Designing a minibinder against the MPN domain-containing protein of Lysobacter gilvus

The chemical problem at this site is to cover exposed aromatic side chains while accommodating the acidic and basic groups around them. The target is an MPN domain-containing protein from Lysobacter gilvus, possibly just one domain of it, and an 85-residue minibinder meets it with two helices. All structures and outcomes here are model predictions, untested by experiment.

Target sequence: MRSAPTIEVCWMPRGIQQDLEELARDWEPLEVGGVLAGYWNGQAAIVTDFVGPGNDAQHHRYTFVPDDEYHVDEIARLYRESNGATTYLGDWHTHPSGTARLSPLDKRTLRRIANAPEARCPDPLMVLFAGSGHRWGTQVFTLGATRSLLPRSIVPVELRIF

Starting binder: DDDDDDDDEAFLRLKKRAERFLKFMKKSLKKNKFSSEELEAAKSVAEFFYPIIQQIAQSASPDRKDQAQALLQKFEKLISYLESQ

Folding the sequences together gives this model.
């Protein structure tokens, strides 16, 4: 039996990357985050939109606590307004003056999303922006192939800006 | 009507996203040679926007329908350009 396909590449329009880096700068030195939306195409994720933080999000130096209700509502709106073409792809957040490494909480969040039936997203992305000012590095992660006796590993996804 | 106002707001949100995509695509295409994979990704996103704009424009006010037609023509030109590369 073949493993489920692993997401290998994330395509992000340059305008979206710029907007997310601008949000990162606006919130320095605190973390900011949100969700990414778009569509899946084989082993690719194609980002077409993002949602920033909601008013009830908590911004801390070393963690971001999302406004989950806001993100659920905004994803539903994007899906509805696109006649079902736009769907949830994953989460994004920032590590100001930090590294693009997933925290233990980030890893738990990624696995929780993959296992939530209502998300309908078994291979969610986690997109990290690390840096400051006008120097941000971006790393993308997802869950690897399903393994029968082990938790799914967290694997990098190649980011392509266009 | 309330329905017309909601549809106009949905169109304006879509227009903002689409115009931002077009702006950055025009800029990027002037400055860079795209790989065939980048051209396909760009075309895929342009083809993603096109039917959504068509659909939202059907229920929008007359002014927004004119704006949608102008926007669709820009997407047609972009898709034709990408296919020629």
């Amino acid at each position: 039996m073949r493993s489920a396909p692993t997401i290998e590449v994330c395509w992000m329009p340059r305008g979206i990357q710029q907007d997310l880096e601008e949000l990162a700068r606006d919130w320095e030195p605190l973390e900011v985050g949100g969700v990414l939306a778009g569509y899946w195409n084989g082993q690719a994720a194609i980002v077409t939109d993002f949602v920033g933080p909601g008013n009830d999000a908590q911004h801390h130096r070393y963690t971001f606590v999302p406004d989950d209700e806001y993100h659920v509502d905004e994803i539903a709106r994007l899906y509805r307004e696109s006649n079902g073409a736009t769907t949830y792809l994953g989460d994004w957040h920032t590590h100001p003056s930090g590294t693009a490494r997933l925290s233990p909480l980030d890893k738990r969040t990624l696995r929780r999303i993959a296992n939530a039936p209502e998300a309908r997203c078994p291979d969610p992305l986690m997109v990290l922006f690390a840096g400051s000012g006008h120097r941000w590095g971006t790393q993308v992660f997802t869950l690897g192939a399903t393994r029968s006796l082990l938790p799914r590993s967290i694997v990098p996804v190649e980011l392509r800006i266009f | 009507d309330d329905d017309d106002d909601d549809d106009d707001e949905a169109f304006l949100r879509l227009k903002k996203r689409a115009e931002r995509f077009l702006k950055f695509m025009k800029k990027s295409l002037k400055k860079n040679k795209f790989s065939s994979e980048e051209l396909e990704a760009a075309k895929s996103v342009a083809e993603f926007f096109y039917p959504i704009i068509q659909q939202i424009a059907q229920s929008a006010s007359p002014d927004r329908k004119d704006q949608a037609q102008a926007l669709l023509q820009k997407f047609e030109k972009l898709i034709s350009y990408l296919e020629s590369q």

Mutations are always in the binder. Each mutant is built on and compared with the working design, the best one so far.

The first mutant combines p.Arg13Glu and p.Glu37Asp. Arg13, in the first helix, pairs with target Glu81 and lies against the like-charged target Arg77. Glu37, in the second helix, rests on target Trp11 and pairs with target Arg160. As a result of these mutations, predicted affinity drops sharply. No reliable binding mode emerges, but charge reversal beside Glu81 and a shorter reach toward Arg160 are both plausible costs.

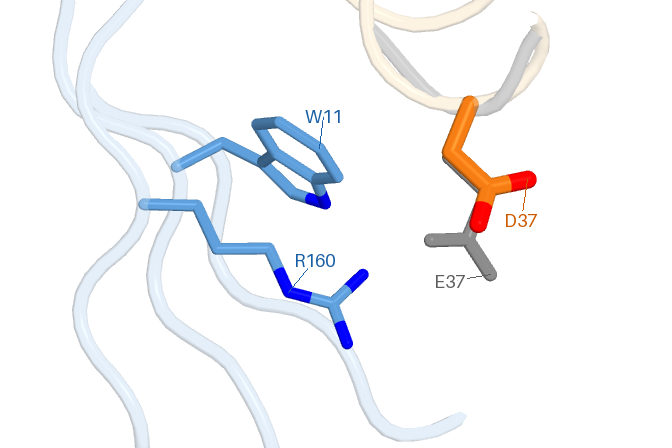
p.Glu37Asp overlaid on the earlier pose near target Trp11 and Arg160, with the old side chain gray, the new one orange and the target blue. Each close-up shows one of several predicted models, with close polar atoms joined by dashes; only those that persist from model to model count as bonds in the text.

In p.Ala10His with p.Arg13Tyr, both original first-helix residues touch target Glu81. When you put this pair into the binder, predicted affinity falls steeply. The model cannot place the mutant with confidence; two rings may be awkward replacements at this charged patch.

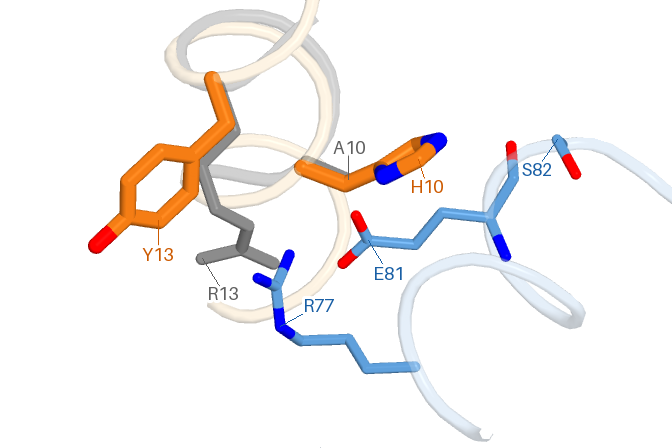
p.Ala10His and p.Arg13Tyr overlaid on the earlier pose near target Arg77, Glu81 and Ser82.

The mutations p.Arg20Gln and p.Ala42Ile replace a first-helix salt bridge to target Asp19 and a small second-helix contact with target Phe162. Swapped into the working design, they severely impair predicted binding. The pose is uncertain, leaving lost charge and crowding at Phe162 as possible causes.

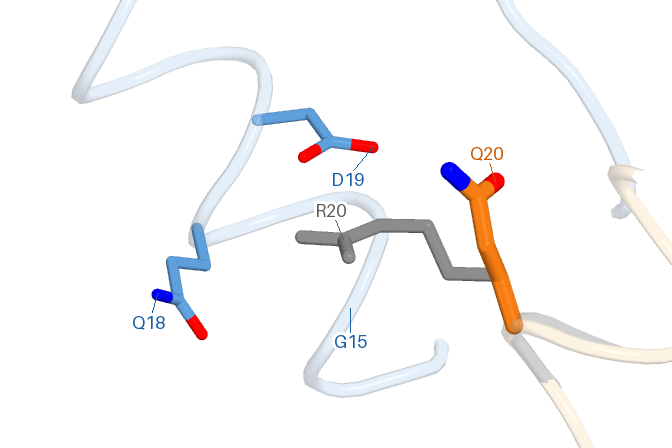
p.Arg20Gln overlaid on the earlier pose near target Gly15, Gln18 and Asp19.

Next, p.Ala10Gly and p.Arg13Leu alter the two residues lying against target Glu81. Should they be adopted, the target is expected to be held far more weakly. No dependable complex is found. Glycine may loosen the helix, and leucine offers the acid no polar partner.

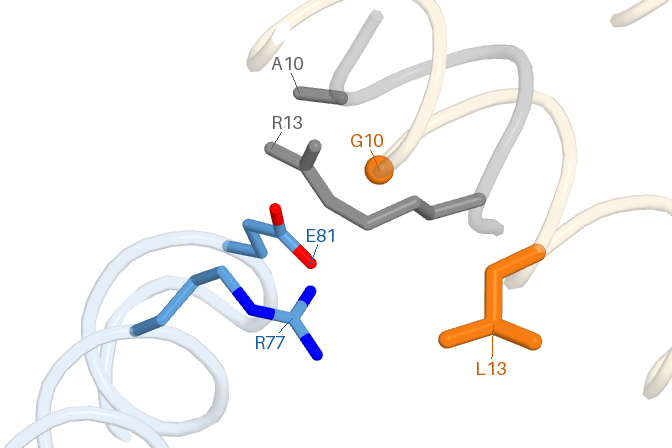
p.Ala10Gly and p.Arg13Leu near target Arg77 and Glu81.

The pair p.Arg20Lys and p.Phe48Met changes the partner of target Asp19 and a second-helix ring lying on target Tyr39, Thr48, Ala85 and Thr86. As a result, computed affinity decreases greatly. The placement is again unreliable. Charge and hydrophobicity are conserved, so side-chain shape may matter at either position.

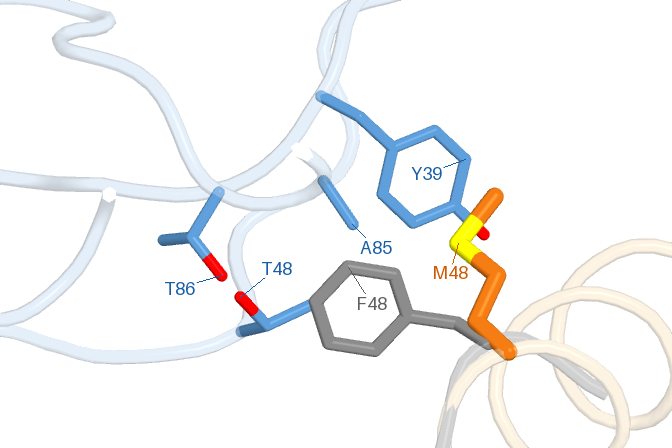
p.Phe48Met overlaid on the earlier pose near target Tyr39, Thr48, Ala85 and Thr86.

Another mutant joins p.Ala41Met to p.Phe48His. Ala41, in the second helix, touches target Trp11 and Phe162, while Phe48 covers the patch around target Tyr39. When you put these into the binder, predicted affinity rises, and this becomes the working design. Met41 keeps both aromatic contacts and reaches target Ile46. His48 keeps the old ring's neighbors and adds a hydrogen bond to target Thr86. Better filling and a polar ring could each help, outweighing losses such as the hydrogen bond from binder Gln55 to target Asn83.

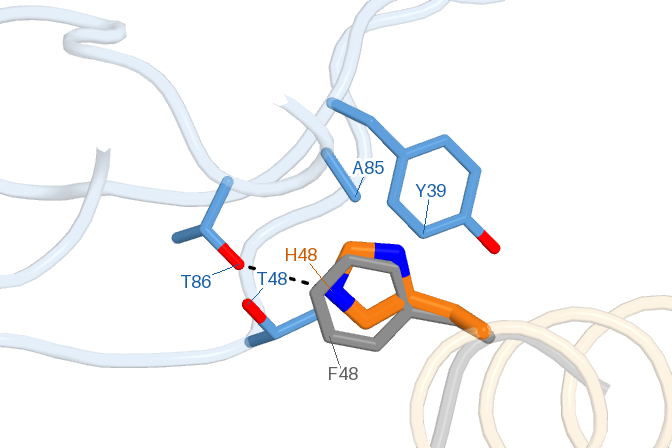
p.Phe48His among target Tyr39, Thr48, Ala85 and Thr86.

With p.Ala10Leu and p.Glu38Asp, the residues replaced touch target Glu81 and, from the second helix, target Trp11 and Phe162, respectively. Swapped into the working design, the changes badly impair modelled binding. No convincing pose results. Leucine may suit the acid poorly, and aspartate has less carbon chain to lay against the rings.

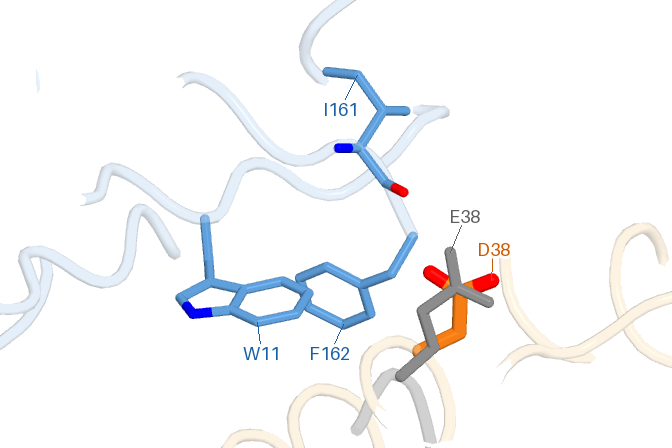
p.Glu38Asp overlaid on the earlier pose near target Trp11, Ile161 and Phe162.

Now p.Arg20Gln accompanies p.Phe49Ile. Arg20 pairs with target Asp19, and Phe49, in the second helix, only grazes target Thr48. Should these be adopted, the target is predicted to be held more weakly. Gln20 just brushes target Gly15, and Ile49 has no lasting contact. The binder shifts, its Lys16 and Arg17 pairing with Asp19 while its Arg13 leaves target Glu81. Arg20 may therefore help hold the first helix in register.

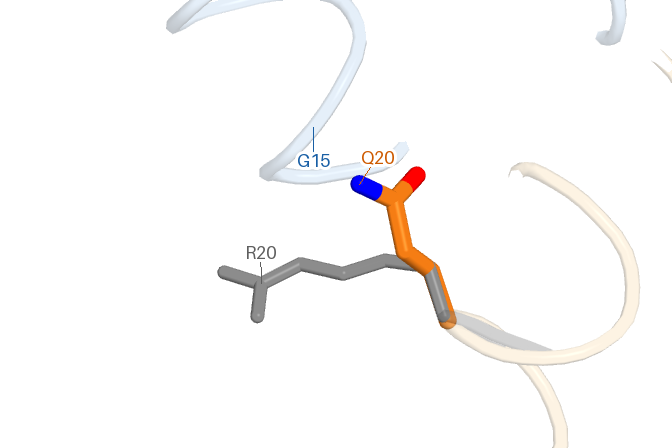
p.Arg20Gln near target Gly15, with the old binder overlaid on the new pose.

The mutations p.Met41Phe and p.Val45Ala lie a turn apart. Met41 contacts target Trp11, Ile46 and Phe162; Val45 touches Phe162, and its backbone hydrogen-bonds to target Tyr39. As a result of the pair, predicted affinity decreases sharply. Ala45 retains its contacts, but Phe41 trades Phe162 for target Ala44, and the bridge from binder Arg20 to target Asp19 breaks. A rigid ring may fit less well than methionine, or alanine may underfill its space.

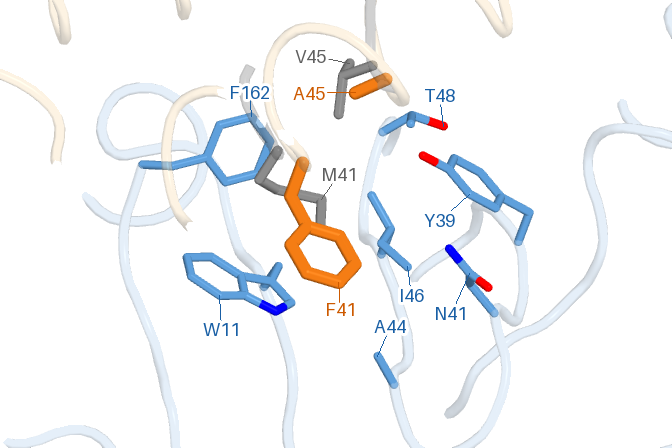
p.Met41Phe and p.Val45Ala near target Trp11, Tyr39, Ile46 and Phe162.

In the first helix, p.Arg17Lys and p.Met25Glu replace an arginine that pairs with target Asp49 and touches target Leu78, and a methionine on target Phe162. When you put them into the binder, predicted affinity roughly holds, and the working design stays unchanged. Lys17 keeps the salt bridge, though it loses Leu78 and sits near the positive target Arg77. Glu25 still touches Phe162. Preserving the main contacts probably explains the tolerance.

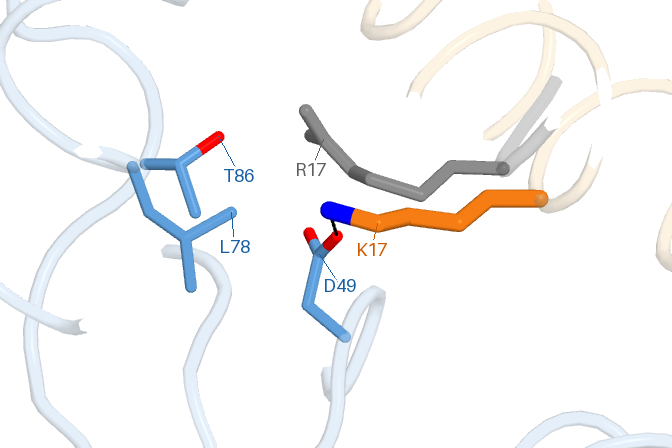
p.Arg17Lys near target Asp49, Leu78 and Thr86.

Together, p.Arg13Leu and p.Glu37Leu remove the charges paired with target Glu81 and Arg160, respectively. Swapped into the working design, they greatly weaken computed binding. The pose moves, Leu13 finds no stable partner, and Leu37 keeps only the contact with target Trp11. Losing salt bridges on both helices at once may leave the binder poorly anchored.

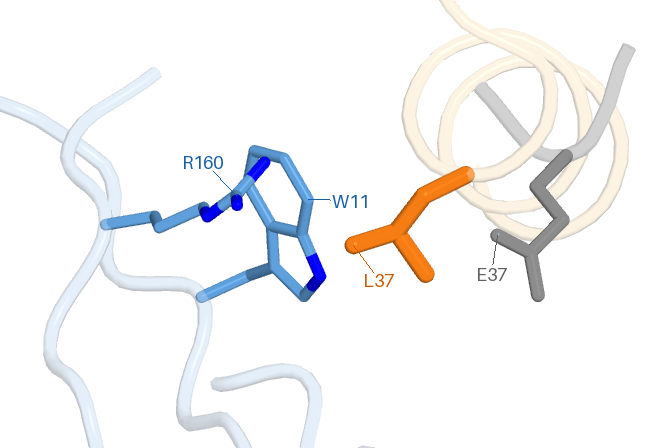
p.Glu37Leu near target Trp11 and Arg160, with the old binder overlaid on the new pose.

The combination of p.Arg13Ser and p.Arg17Lys changes the partners of target Glu81 and Asp49. Should it be adopted, the target is expected to be held more weakly. Lys17 still pairs with Asp49, but Ser13 makes no consistent contact, and binder Met25 and Phe34 leave target Phe162. Since Lys17 is tolerated alongside Glu25, the cost may lie in leaving Glu81 without a partner.

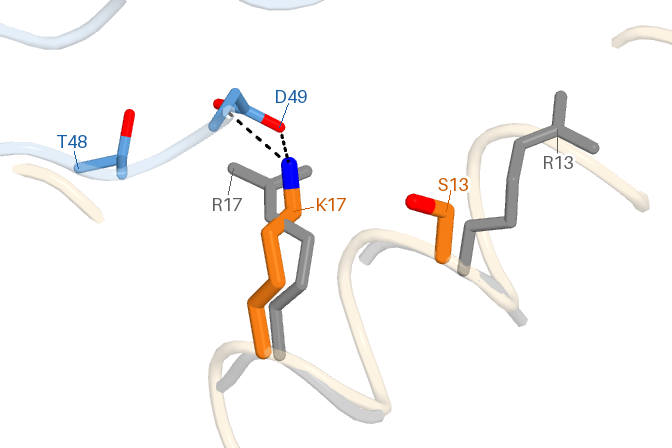
p.Arg13Ser and p.Arg17Lys near target Thr48 and Asp49, with the old binder overlaid on the new pose.

Here p.Arg13Ser comes with p.Phe24Ser. Arg13 lies against target Arg77 and Glu81, and Phe24, in the first helix, rests on target Gly15. As a result of these mutations, predicted affinity increases, and both join the working design. Ser24 hydrogen-bonds to the Gly15 backbone, and binder Arg20 settles against target Gly15 and Ile16. Ser13 merely skims Arg77, while binder Arg17 takes over the bridge to Glu81. That handover, not seen with Lys17, may explain why serine is acceptable here, though neither mutation is tested alone.

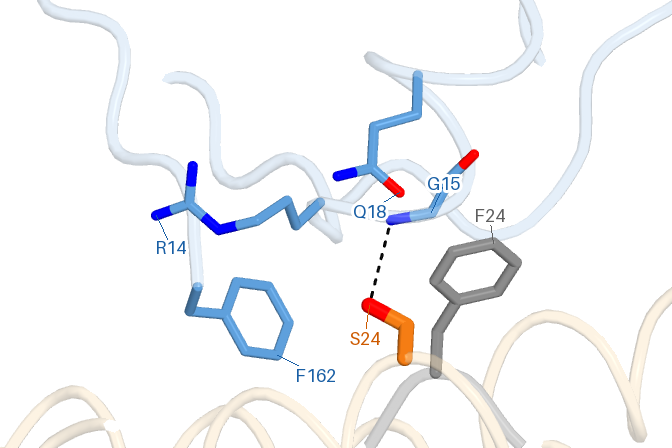
p.Phe24Ser near target Arg14, Gly15, Gln18 and Phe162.

In p.Arg17His with p.Phe49Asn, the arginine replaced bridges target Asp49 and Glu81, while the phenylalanine lightly touches target Thr48 and Asp49. When you put these into the binder, predicted affinity falls steeply. His17 hydrogen-bonds to Asp49 but forms neither salt bridge, and Asn49 makes no persistent contact. Histidine is probably too short and too weakly charged to serve both acids, and losing Phe49 may also disturb the binder's own packing.

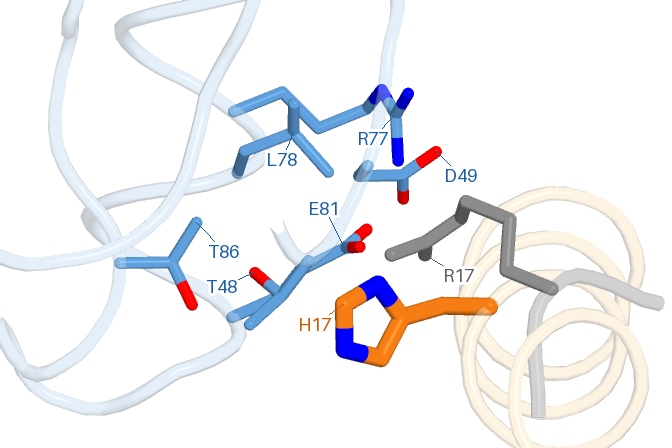
p.Arg17His near target Asp49, Arg77 and Glu81.

The mutations p.Leu14Phe and p.Glu38Ala replace a first-helix leucine that grazes target Glu81 and the glutamate lying on target Trp11 and Phe162. Swapped into the working design, they impair predicted binding. Phe14 remains marginal, and Ala38 hardly reaches either ring. As with aspartate, a shorter side chain at this position may leave the aromatic surface uncovered.

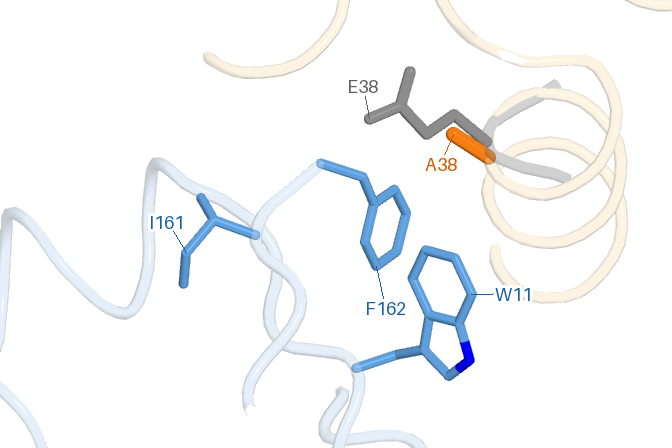
p.Glu38Ala near target Trp11, Ile161 and Phe162.

The best design overall carries p.Arg13Ser, p.Phe24Ser, p.Ala41Met and p.Phe48His. It is predicted to bind far better than the starting binder, with a confidently modelled interface.

Final binder: DDDDDDDDEAFLSLKKRAERFLKSMKKSLKKNKFSSEELEMAKSVAEHFYPIIQQIAQSASPDRKDQAQALLQKFEKLISYLESQ

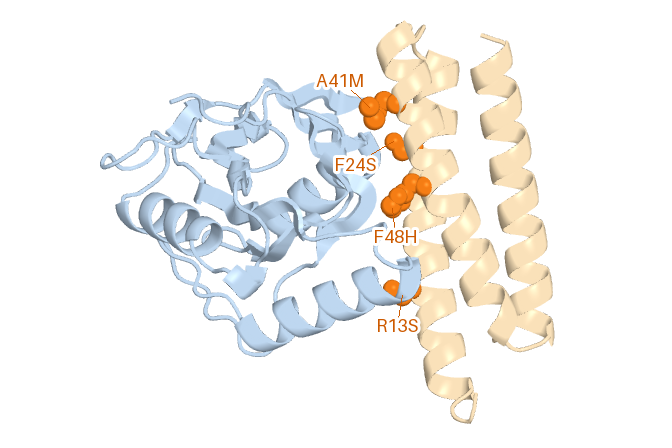
The final complex, with the target pale blue, the binder pale orange and side chains that differ from the start shown as orange spheres.

The predictions favor broad coverage of target Trp11 and Phe162. In the binder, this means a flexible hydrophobic Met41 and a long Glu38, supported at Phe162 by Phe21, Met25, Ala42 and Val45. They also favor a polar ring at binder position 48 beside target Thr86, and a small hydrogen-bonding residue at position 24 against the target Gly15 backbone.

Around these contacts, the models prefer long charged side chains: binder Arg17 for target Asp49 and Glu81, Arg20 for target Asp19, and Glu37 for target Arg160. Serine appears to suit binder position 13 when Arg17 can serve Glu81. Changes to avoid include replacing binder Arg20, shortening the acids at 37 and 38, putting leucine, tyrosine or glutamate at 13, and adding bulk at 10, 41 or 42 beyond what the final design carries. Every mutant holds two mutations, so these single-position preferences remain inferences.